Side-chain swaps in a nanobody modelled against a RelE/ParE family toxin

The site on this type II toxin-antitoxin system RelE/ParE family toxin, from Macrococcus bohemicus, posed a mixed chemical problem. Its largely helical surface interleaves aromatic and aliphatic side chains with charged ones, so a binder has to cover greasy patches without stranding the polar groups beside them. All structures and binding effects described here were computed, and none was measured.

Target sequence, possibly a single domain of the toxin: MLYRITYSELAKQEIENIFNYIVYDLKNVKAAIDLRNNINRKFKSLKQFPYAYPIYKTQKDLEEEYRILVVNNYLLFYIVDDANKKISIERVIYRRKKLD

Starting nanobody (VHH): QVQLVESGGGLVQAGGTLKLSCAASGSLSRIVTMAWYRQAPGKQRELVASISIKGDTNYADSVKGRFTISKDNAENTLYLRMNSLKPEDTAVYYCKALRLGFLGDYDYWGQGTQVTVSS

Modelled complex:
């Protein structure tokens, strides 16, 4: 059973901004395409195994159970909506070298 | 959105010169390649020339040395200067802009401008 990938509006903006920065500001089309291909490869696996990646553990109480998929230097936070067979990408954030 | 409008086509004698323009409206900051294509009657649309965001150019073998693609970023205009025109250059010429995106690539096309080269 394959789940569908969806994006929050914020995640759409974040991932397009990352892609556009690499393509247009850094002028590195190859790196942008490689990132897109790598993320899409990870999504192919995620659609089959939506719970494969770790739960985001935090000291704060969150309304939803977020999971983290790491690709290159980026953290993709997502939620599984099992009732609708849907994976919602909620945030795409550049990974800092060390979390404080 | 990007909208493209070609101009500068017309009737010209063989050996003549034309300069095509493609005025772009909208944001070109996301465009990685602009190009000219042409389609002769009964033929498939073919690449004539392209120019990348870095200014690298590419030409079809049939037009090398005769045609020059250029871009004016301040005026958002793509040009094709066509020298030594031949009857086989007769076609509708189309401007194209390629936008890359994470969620999808998109080709923007103009409506075309007719070039007719008489022998």
């Amino acid at each position: 059973m394959l789940y569908r990938i969806t994006y929050s509006e914020l995640a759409k903006q974040e991932i397009e901004n990352i892609f556009n920065y690499i393509v247009y500001d850094l002028k590195n089309v190859k790196a942008a395409i490689d990132l897109r291909n790598n993320i899409n490869r990870k999504f192919k696996s995620l659609k089959q195994f939506p719970y494969a990646y770790p739960i985001y553990k935090t000291q704060k109480d969150l309304e939803e159970e977020y999971r983290i998929l790491v690709v290159n230097n980026y953290l993709l936070f997502y939620i599984v909506d099992d009732a609708n067979k849907k994976i919602s990408i909620e945030r795409v954030i550049y990974r800092r070298k060390k979390l404080d | 959105q990007v909208q493209l409008v070609e101009s500068g086509g017309g009737l010209v004698q063989a050996g003549g010169t034309l300069k095509l323009s493609c005025a772009a409206s909208g944001s070109l900051s996301r465009i990685v390649t602009m190009a000219w294509y042409r389609q002769a009657p009964g033929k498939q649309r073919e690449l004539v020339a392209s120019i990348s965001i870095k200014g690298d150019t590419n030409y079809a073998d049939s037009v090398k040395g005769r045609f020059t693609i250029s871009k004016d970023n301040a005026e958002n205009t793509l040009y094709l200067r066509m020298n030594s025109l031949k009857p086989e250059d007769t076609a509708v010429y189309y401007c194209k802009a390629l936008r890359l995106g994470f969620l999808g690539d998109y080709d923007y096309w103009g409506q075309g401008t007719q070039v007719t080269v008489s022998s």

Residues are numbered sequentially along each chain, without an antibody numbering scheme. In the starting model, the nanobody's CDR3 loop lay along the toxin's helices, while CDR1 met the toxin's Tyr24 and CDR2 its Lys27. Each round made one swap in the nanobody and compared the result with the reference, the best design up to that point.

1. R30L, in CDR1, gave a far poorer predicted binder, and the starting design remained the reference. Arg30 had rested against the toxin's Tyr24 and hydrogen-bonded to it through its own backbone. The leucine variant could not be placed on the toxin with confidence, so its contacts offered no explanation. This design may have relied on arginine to hold CDR1 in position.

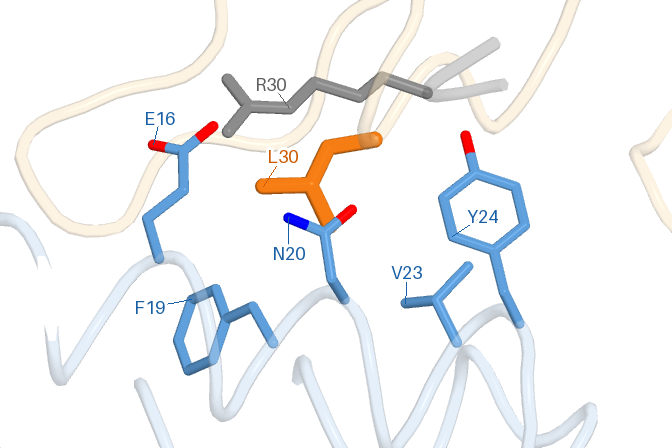
The R30L swap near the toxin's Glu16, Phe19, Asn20, Val23 and Tyr24, with the old side chain in gray, the new one in orange and target residues in blue. Only one of the repeated predictions is pictured each time, with dashes for its possible hydrogen bonds; the description keeps to bonds found in a majority of the models.

2. L103F, in CDR3, was predicted to bind more tightly and became the reference. Leu103 had lain against the toxin's Tyr7, Lys12 and Glu16; phenylalanine kept these neighbours and also reached Ile15. The nanobody's Val32 and Leu100 gained contact with the toxin's Val29 and Ile33, respectively. The larger ring probably filled the patch better, outweighing the loss of backbone hydrogen bonds from binder positions 102 and 103 to Glu16.

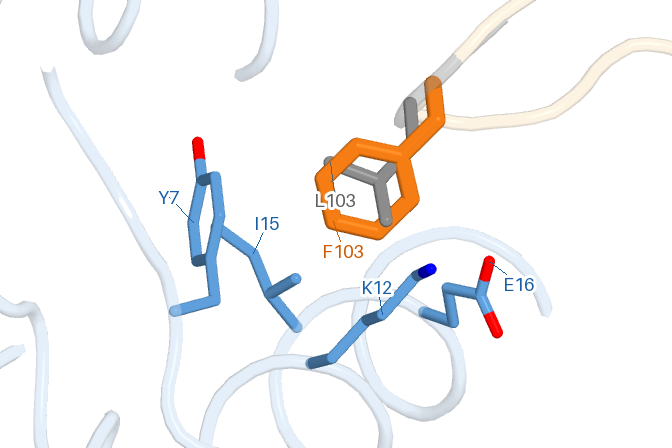
The L103F swap with the toxin's Tyr7, Lys12, Ile15 and Glu16.

3. I53Y, in CDR2, was predicted to be harmless but no improvement, and was not kept. Ile53 had nestled against the toxin's Tyr24 and Lys27. Tyrosine retained Lys27 and hydrogen-bonded to the backbone of the toxin's Val23, but gave up the packing against Tyr24. With nearby contacts also reshuffled, gains and losses appeared to cancel.

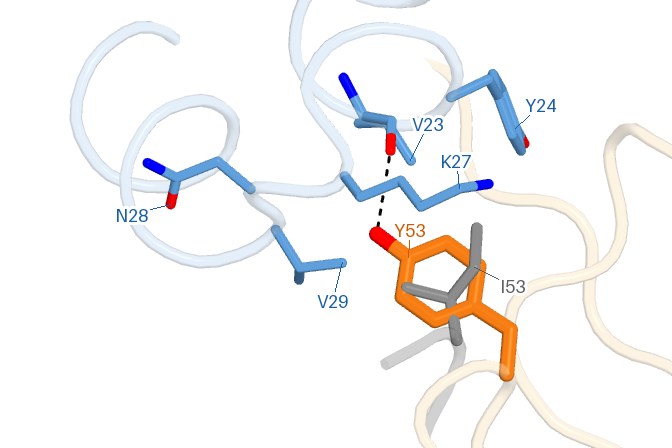
The I53Y swap with the toxin's Val23, Tyr24, Lys27 and Val29.

4. R30M was predicted to destabilize the complex and was discarded. Methionine lay against the toxin's Asn20 in place of Tyr24, and the backbone hydrogen bonds to Tyr24 from both position 30 and the nanobody's Leu100 disappeared. A long, uncharged side chain thus seemed unable to preserve this reference's arrangement around the tyrosine.

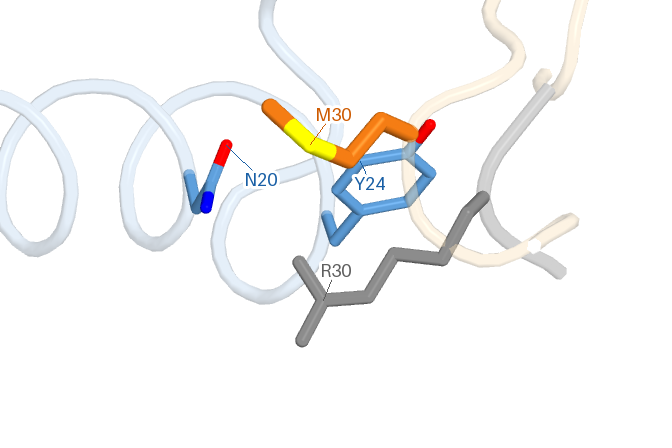
The R30M swap with the toxin's Asn20 and Tyr24.

5. R99G, in CDR3, yielded a poorer predicted binder, leaving the reference unchanged. Arg99 had only grazed the toxin's Tyr24, and glycine made no lasting contact. The neighbouring Leu100 lost its backbone hydrogen bond to Tyr24, a loss that a new salt bridge from the nanobody's Arg30 to the toxin's Glu16 apparently did not repay. Glycine's flexibility may have loosened the loop.

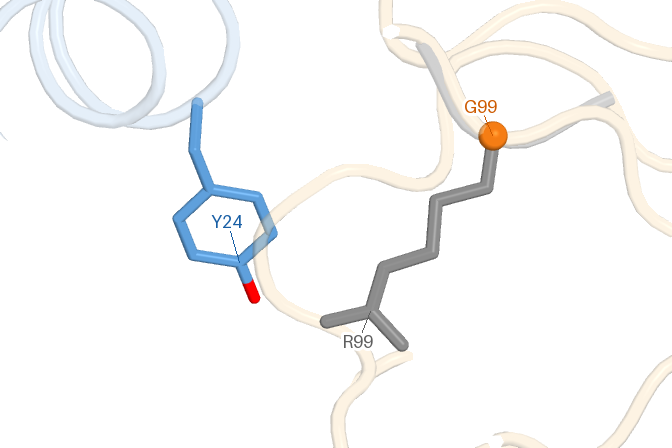
The R99G swap with the toxin's Tyr24.

6. F103Q was predicted to be very harmful and was dropped. Phe103 had covered the toxin's Tyr7, Lys12, Ile15 and Glu16, whereas the glutamine variant found no reliable binding position. Since leucine and phenylalanine had both been accommodated, the patch probably needed a nonpolar partner, even though some of its residues carry charged tips.

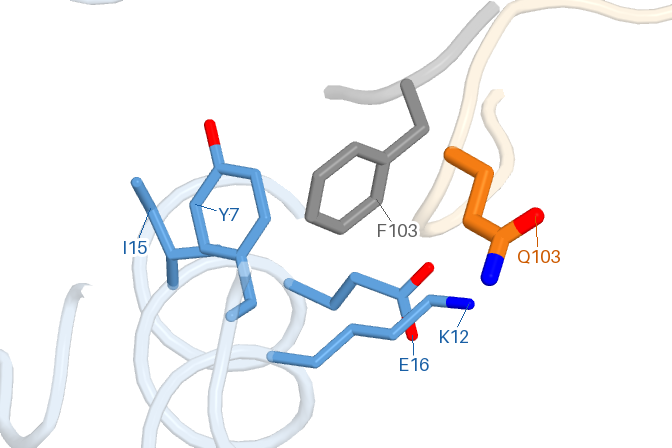
The F103Q swap, with the variant laid onto the earlier design's pose, beside the toxin's Tyr7, Lys12, Ile15 and Glu16.

7. V32A, in CDR1, produced a better predicted binder and was carried forward with L103F. Val32 had pressed against the toxin's Tyr24 and Val29, while alanine only brushed Val23 and Tyr24. The nanobody's Leu100 switched from the toxin's Ile33 to Val29. Reduced contact does not itself explain a gain, but removing the branched side chain may have let the loops settle more comfortably.

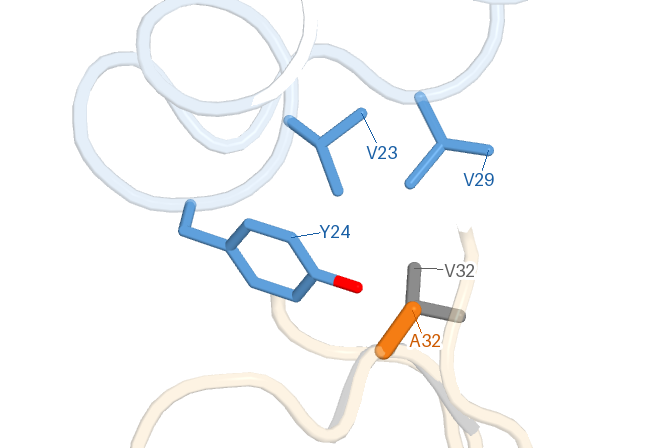
The V32A swap with the toxin's Val23, Tyr24 and Val29.

8. I31F, also in CDR1, was predicted to stabilize the complex and joined L103F and V32A in the reference. Both the old and new side chains made only glancing contact with the toxin's Tyr24. Around them, the nanobody's Arg99 came to lie against Tyr24, Leu100 returned from the toxin's Val29 to Ile33, and Arg30 lost its backbone hydrogen bond to Tyr24. The benefit was therefore probably indirect, with the ring helping to shape the loops.

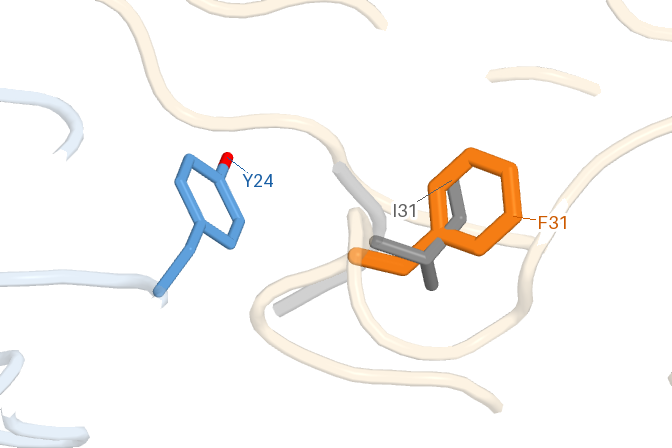
The I31F swap with the toxin's Tyr24.

9. K54R, in CDR2, left predicted binding about the same and was not adopted. Lys54 had lain alongside the toxin's Lys27. Arginine did likewise and added hydrogen bonds to the backbone of the toxin's Leu26 and Lys27. Such bonds to a loop may gain little over the bonds to water that they replace.

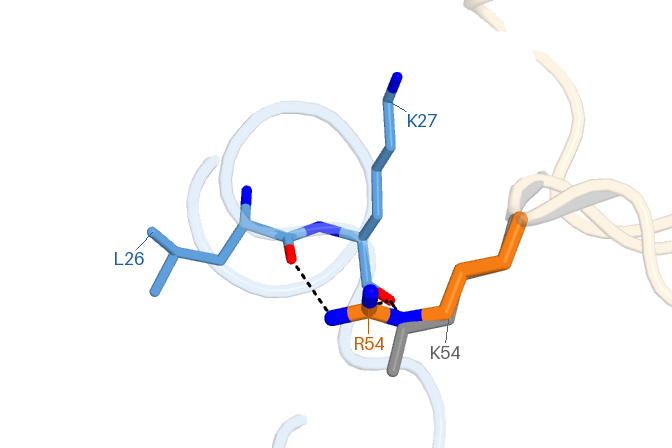
The K54R swap with the toxin's Leu26 and Lys27.

10. L28I, in CDR1, was predicted to be neutral, so the reference stood. Neither isomer made persistent contact with the toxin, which fits an indifference to their branching. A salt bridge appeared between the nanobody's Arg30 and the toxin's Asp25 without evident benefit.

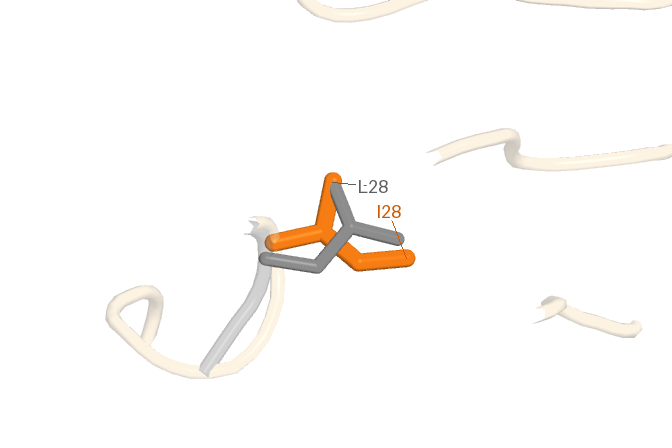
The L28I swap, with no target residue close enough to be drawn.

11. K54Q was predicted to bind about as tightly as the reference and was set aside. Glutamine kept the contact with the toxin's Lys27 and added a hydrogen bond to its backbone. Lysine, arginine and glutamine having performed alike, a positive charge seemed unnecessary here, and any long polar side chain might serve.

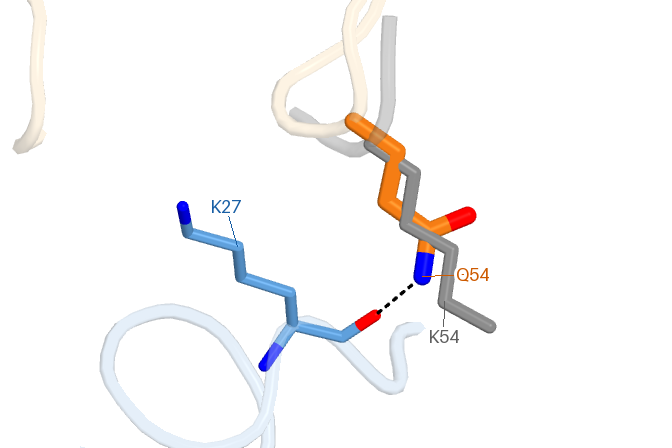
The K54Q swap with the toxin's Lys27.

12. F102L, in CDR3, was predicted to bind more weakly and was rejected. Phe102 had sat among the toxin's Ile15, Phe19, Arg36 and Ile39. Leucine no longer reached Ile39, and the adjacent Phe103 of the nanobody lost contact with Ile15. The smaller side chain probably underfilled a hollow suited to an aromatic ring.

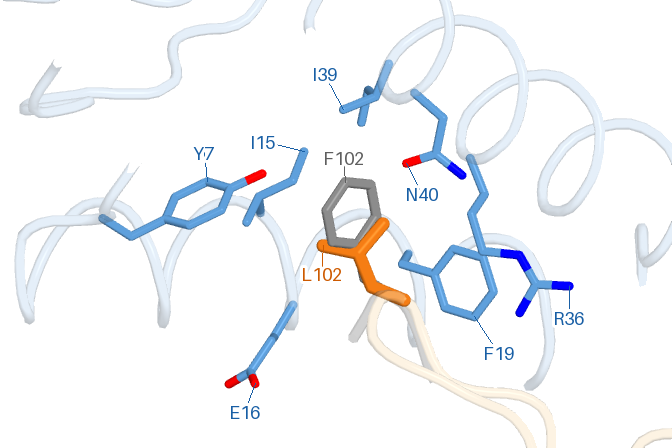
The F102L swap with the toxin's Ile15, Phe19, Arg36 and Ile39.

13. L100Y, in CDR3, was predicted to destabilize the complex greatly, and leucine was retained. Tyrosine preserved leucine's contacts with the toxin's Phe19 and Ile33 and its backbone hydrogen bond to Tyr24, and it also touched Val29. These contacts did not account for the penalty. Crowding by the ring, or burial of its hydroxyl among nonpolar groups, was a possible cause.

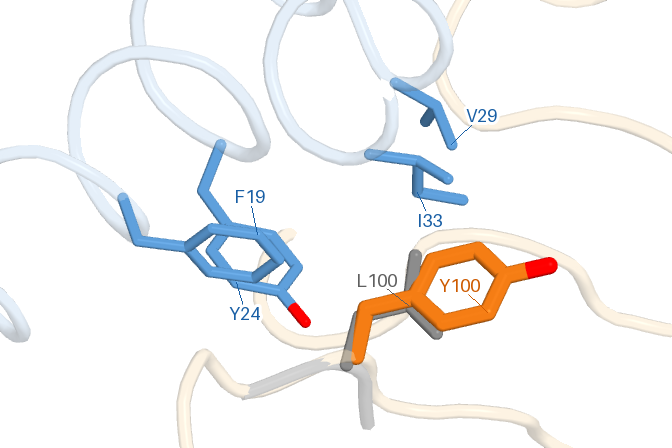
The L100Y swap with the toxin's Phe19, Tyr24, Val29 and Ile33.

14. D105L, in CDR3, made a poorer predicted binder and was not carried forward. Asp105 had formed a salt bridge with the toxin's Arg36, whereas leucine had no stable contact with the toxin. Leaving that arginine without its acidic partner was the likely cost.

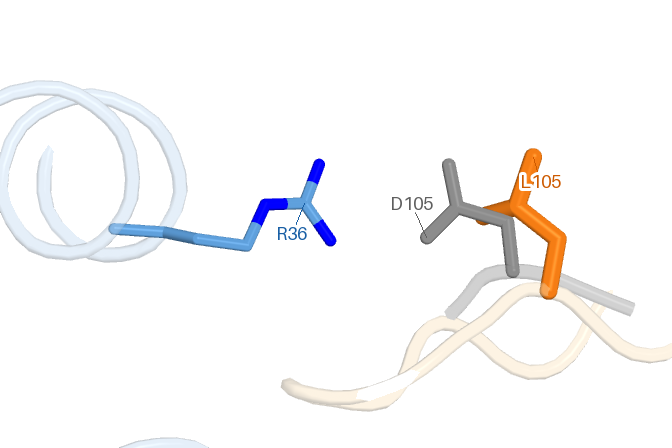
The D105L swap with the toxin's Arg36.

15. I53T was predicted to be harmful, and the reference kept isoleucine. Firm contact with the toxin's Tyr24 and Lys27 dwindled to light touches on these residues and Val23, while the nanobody's Leu100 shifted from the toxin's Ile33 to Val29. Given that tyrosine had been tolerated earlier, the position probably needed more bulk than threonine could supply.

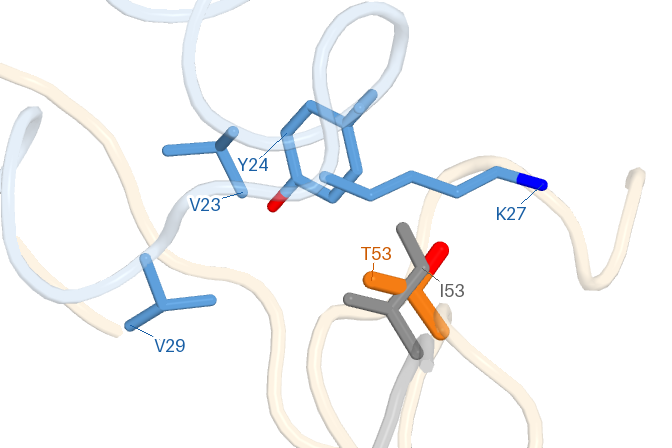
The I53T swap with the toxin's Val23, Tyr24 and Lys27.

16. R30L, now made in the reference carrying L103F, V32A and I31F, was predicted to be harmless, though it brought no gain and was not kept. Arginine and leucine both merely skimmed the toxin's Tyr24, and the nanobody's Lys54 lost contact with the toxin's Lys27. The contrast with round 1 suggested that position 30 mattered less once it was no longer closely engaged with Tyr24.

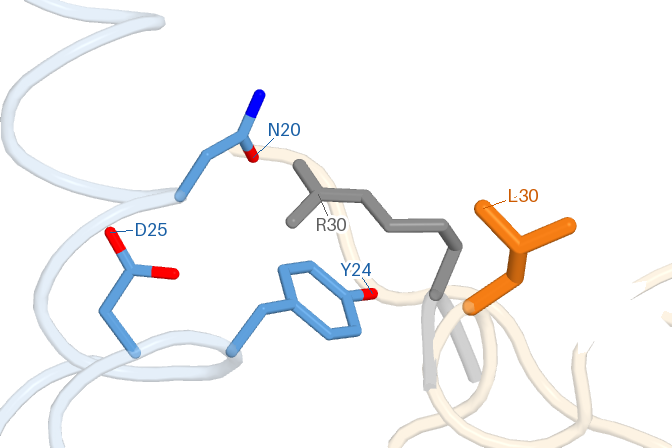
The R30L swap with the toxin's Asn20, Tyr24 and Asp25.

17. F31S was predicted to bind far more weakly and was discarded. Serine actually made closer contact with the toxin's Tyr24 than phenylalanine had. However, the nanobody's Ile53 lost the toxin's Lys27, and Leu100 moved from the toxin's Ile33 to Val29. As isoleucine had also been workable, a bulky nonpolar residue at position 31 probably supported the surrounding loops.

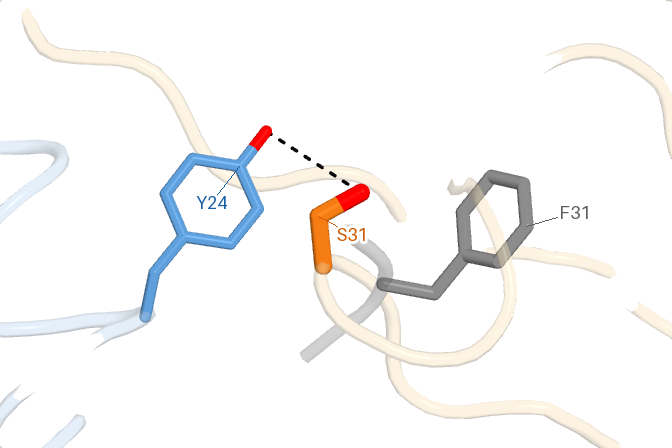
The F31S swap with the toxin's Tyr24.

18. R30K was an equally good predicted binder, to a close approximation, and the reference was unchanged. Lysine, like arginine, made only marginal contact with the toxin's Tyr24. Together with round 16, this suggested that neither the guanidinium group nor its charge was important in this background.

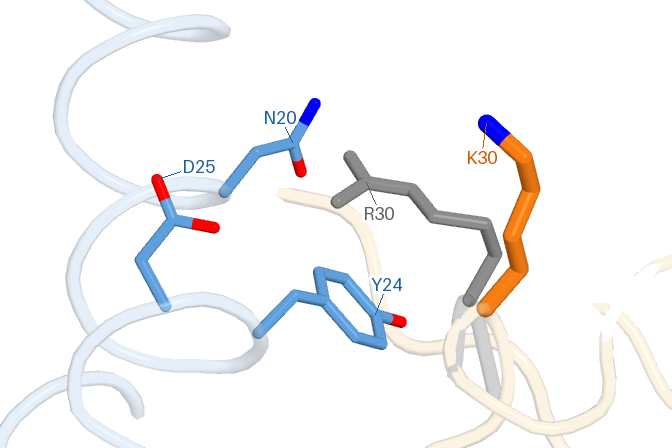
The R30K swap with the toxin's Asn20, Tyr24 and Asp25.

19. F102Y made little predicted difference to binding and was not adopted. Tyrosine kept the ring's contacts with the toxin's Ile15, Phe19, Arg36 and Ile39 and added a hydrogen bond to Tyr7, while the nanobody's Arg99 lost its hold on the toxin's Tyr24. Set beside the leucine variant, this pointed to the ring as the useful feature and the hydroxyl as optional.

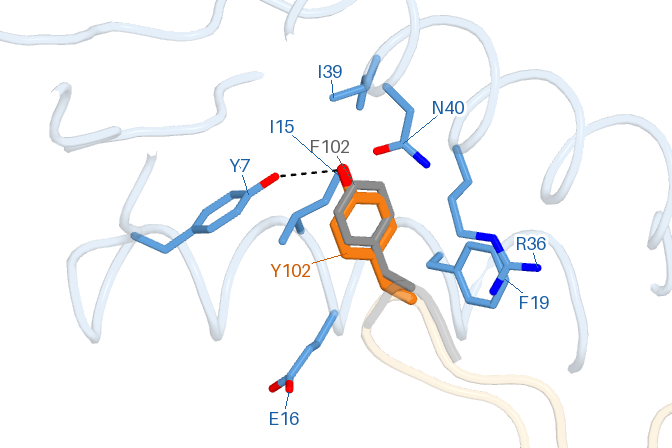
The F102Y swap with the toxin's Tyr7, Ile15, Phe19, Arg36 and Ile39.

The best design overall was the reference from round 8, carrying I31F, V32A and L103F. It was a far better predicted binder than the starting nanobody, and its interface was modelled with confidence.

Final nanobody: QVQLVESGGGLVQAGGTLKLSCAASGSLSRFATMAWYRQAPGKQRELVASISIKGDTNYADSVKGRFTISKDNAENTLYLRMNSLKPEDTAVYYCKALRLGFFGDYDYWGQGTQVTVSS

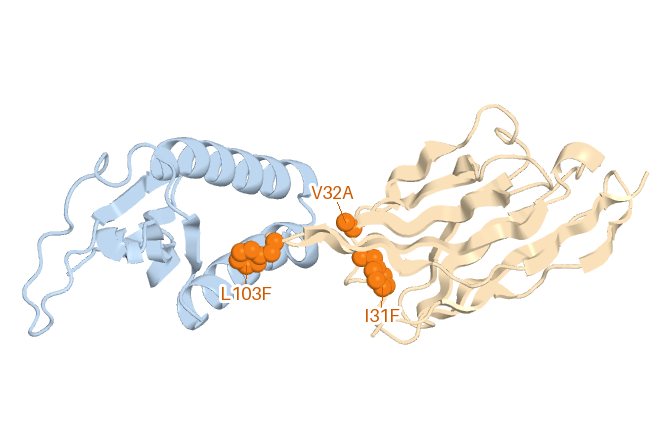
The whole final complex, with the target in pale blue, the binder in pale orange and the side chains that differ from the start as orange spheres.

For this target, the predictions favored an interface carried by nonpolar CDR3 side chains. They preferred phenylalanine at binder position 103, over the toxin's Tyr7, Lys12, Ile15 and Glu16, and phenylalanine or tyrosine at 102, among its Ile15, Phe19, Arg36 and Ile39. Leucine suited position 100, against the toxin's Phe19 and Ile33. The polar anchors were the binder's Asp105 and Gly101 backbone, both engaging the toxin's Arg36, and the Leu100 backbone, bonded to its Tyr24.

Around the toxin's Tyr24 and Lys27, the predictions favored a bulky nonpolar residue at binder position 31, a small one at 32, a sizeable one at 53 and arginine retained at 99. Positions 28 and 54 tolerated the swaps tried, as did position 30, but only in the improved design. The changes predicted to be most worth avoiding were a polar residue at 103, serine at 31 and tyrosine at 100, followed by shrinking position 53, 99 or 102 or removing the acid at 105. Added hydrogen bonds at positions 53, 54 and 102 brought no net predicted gain.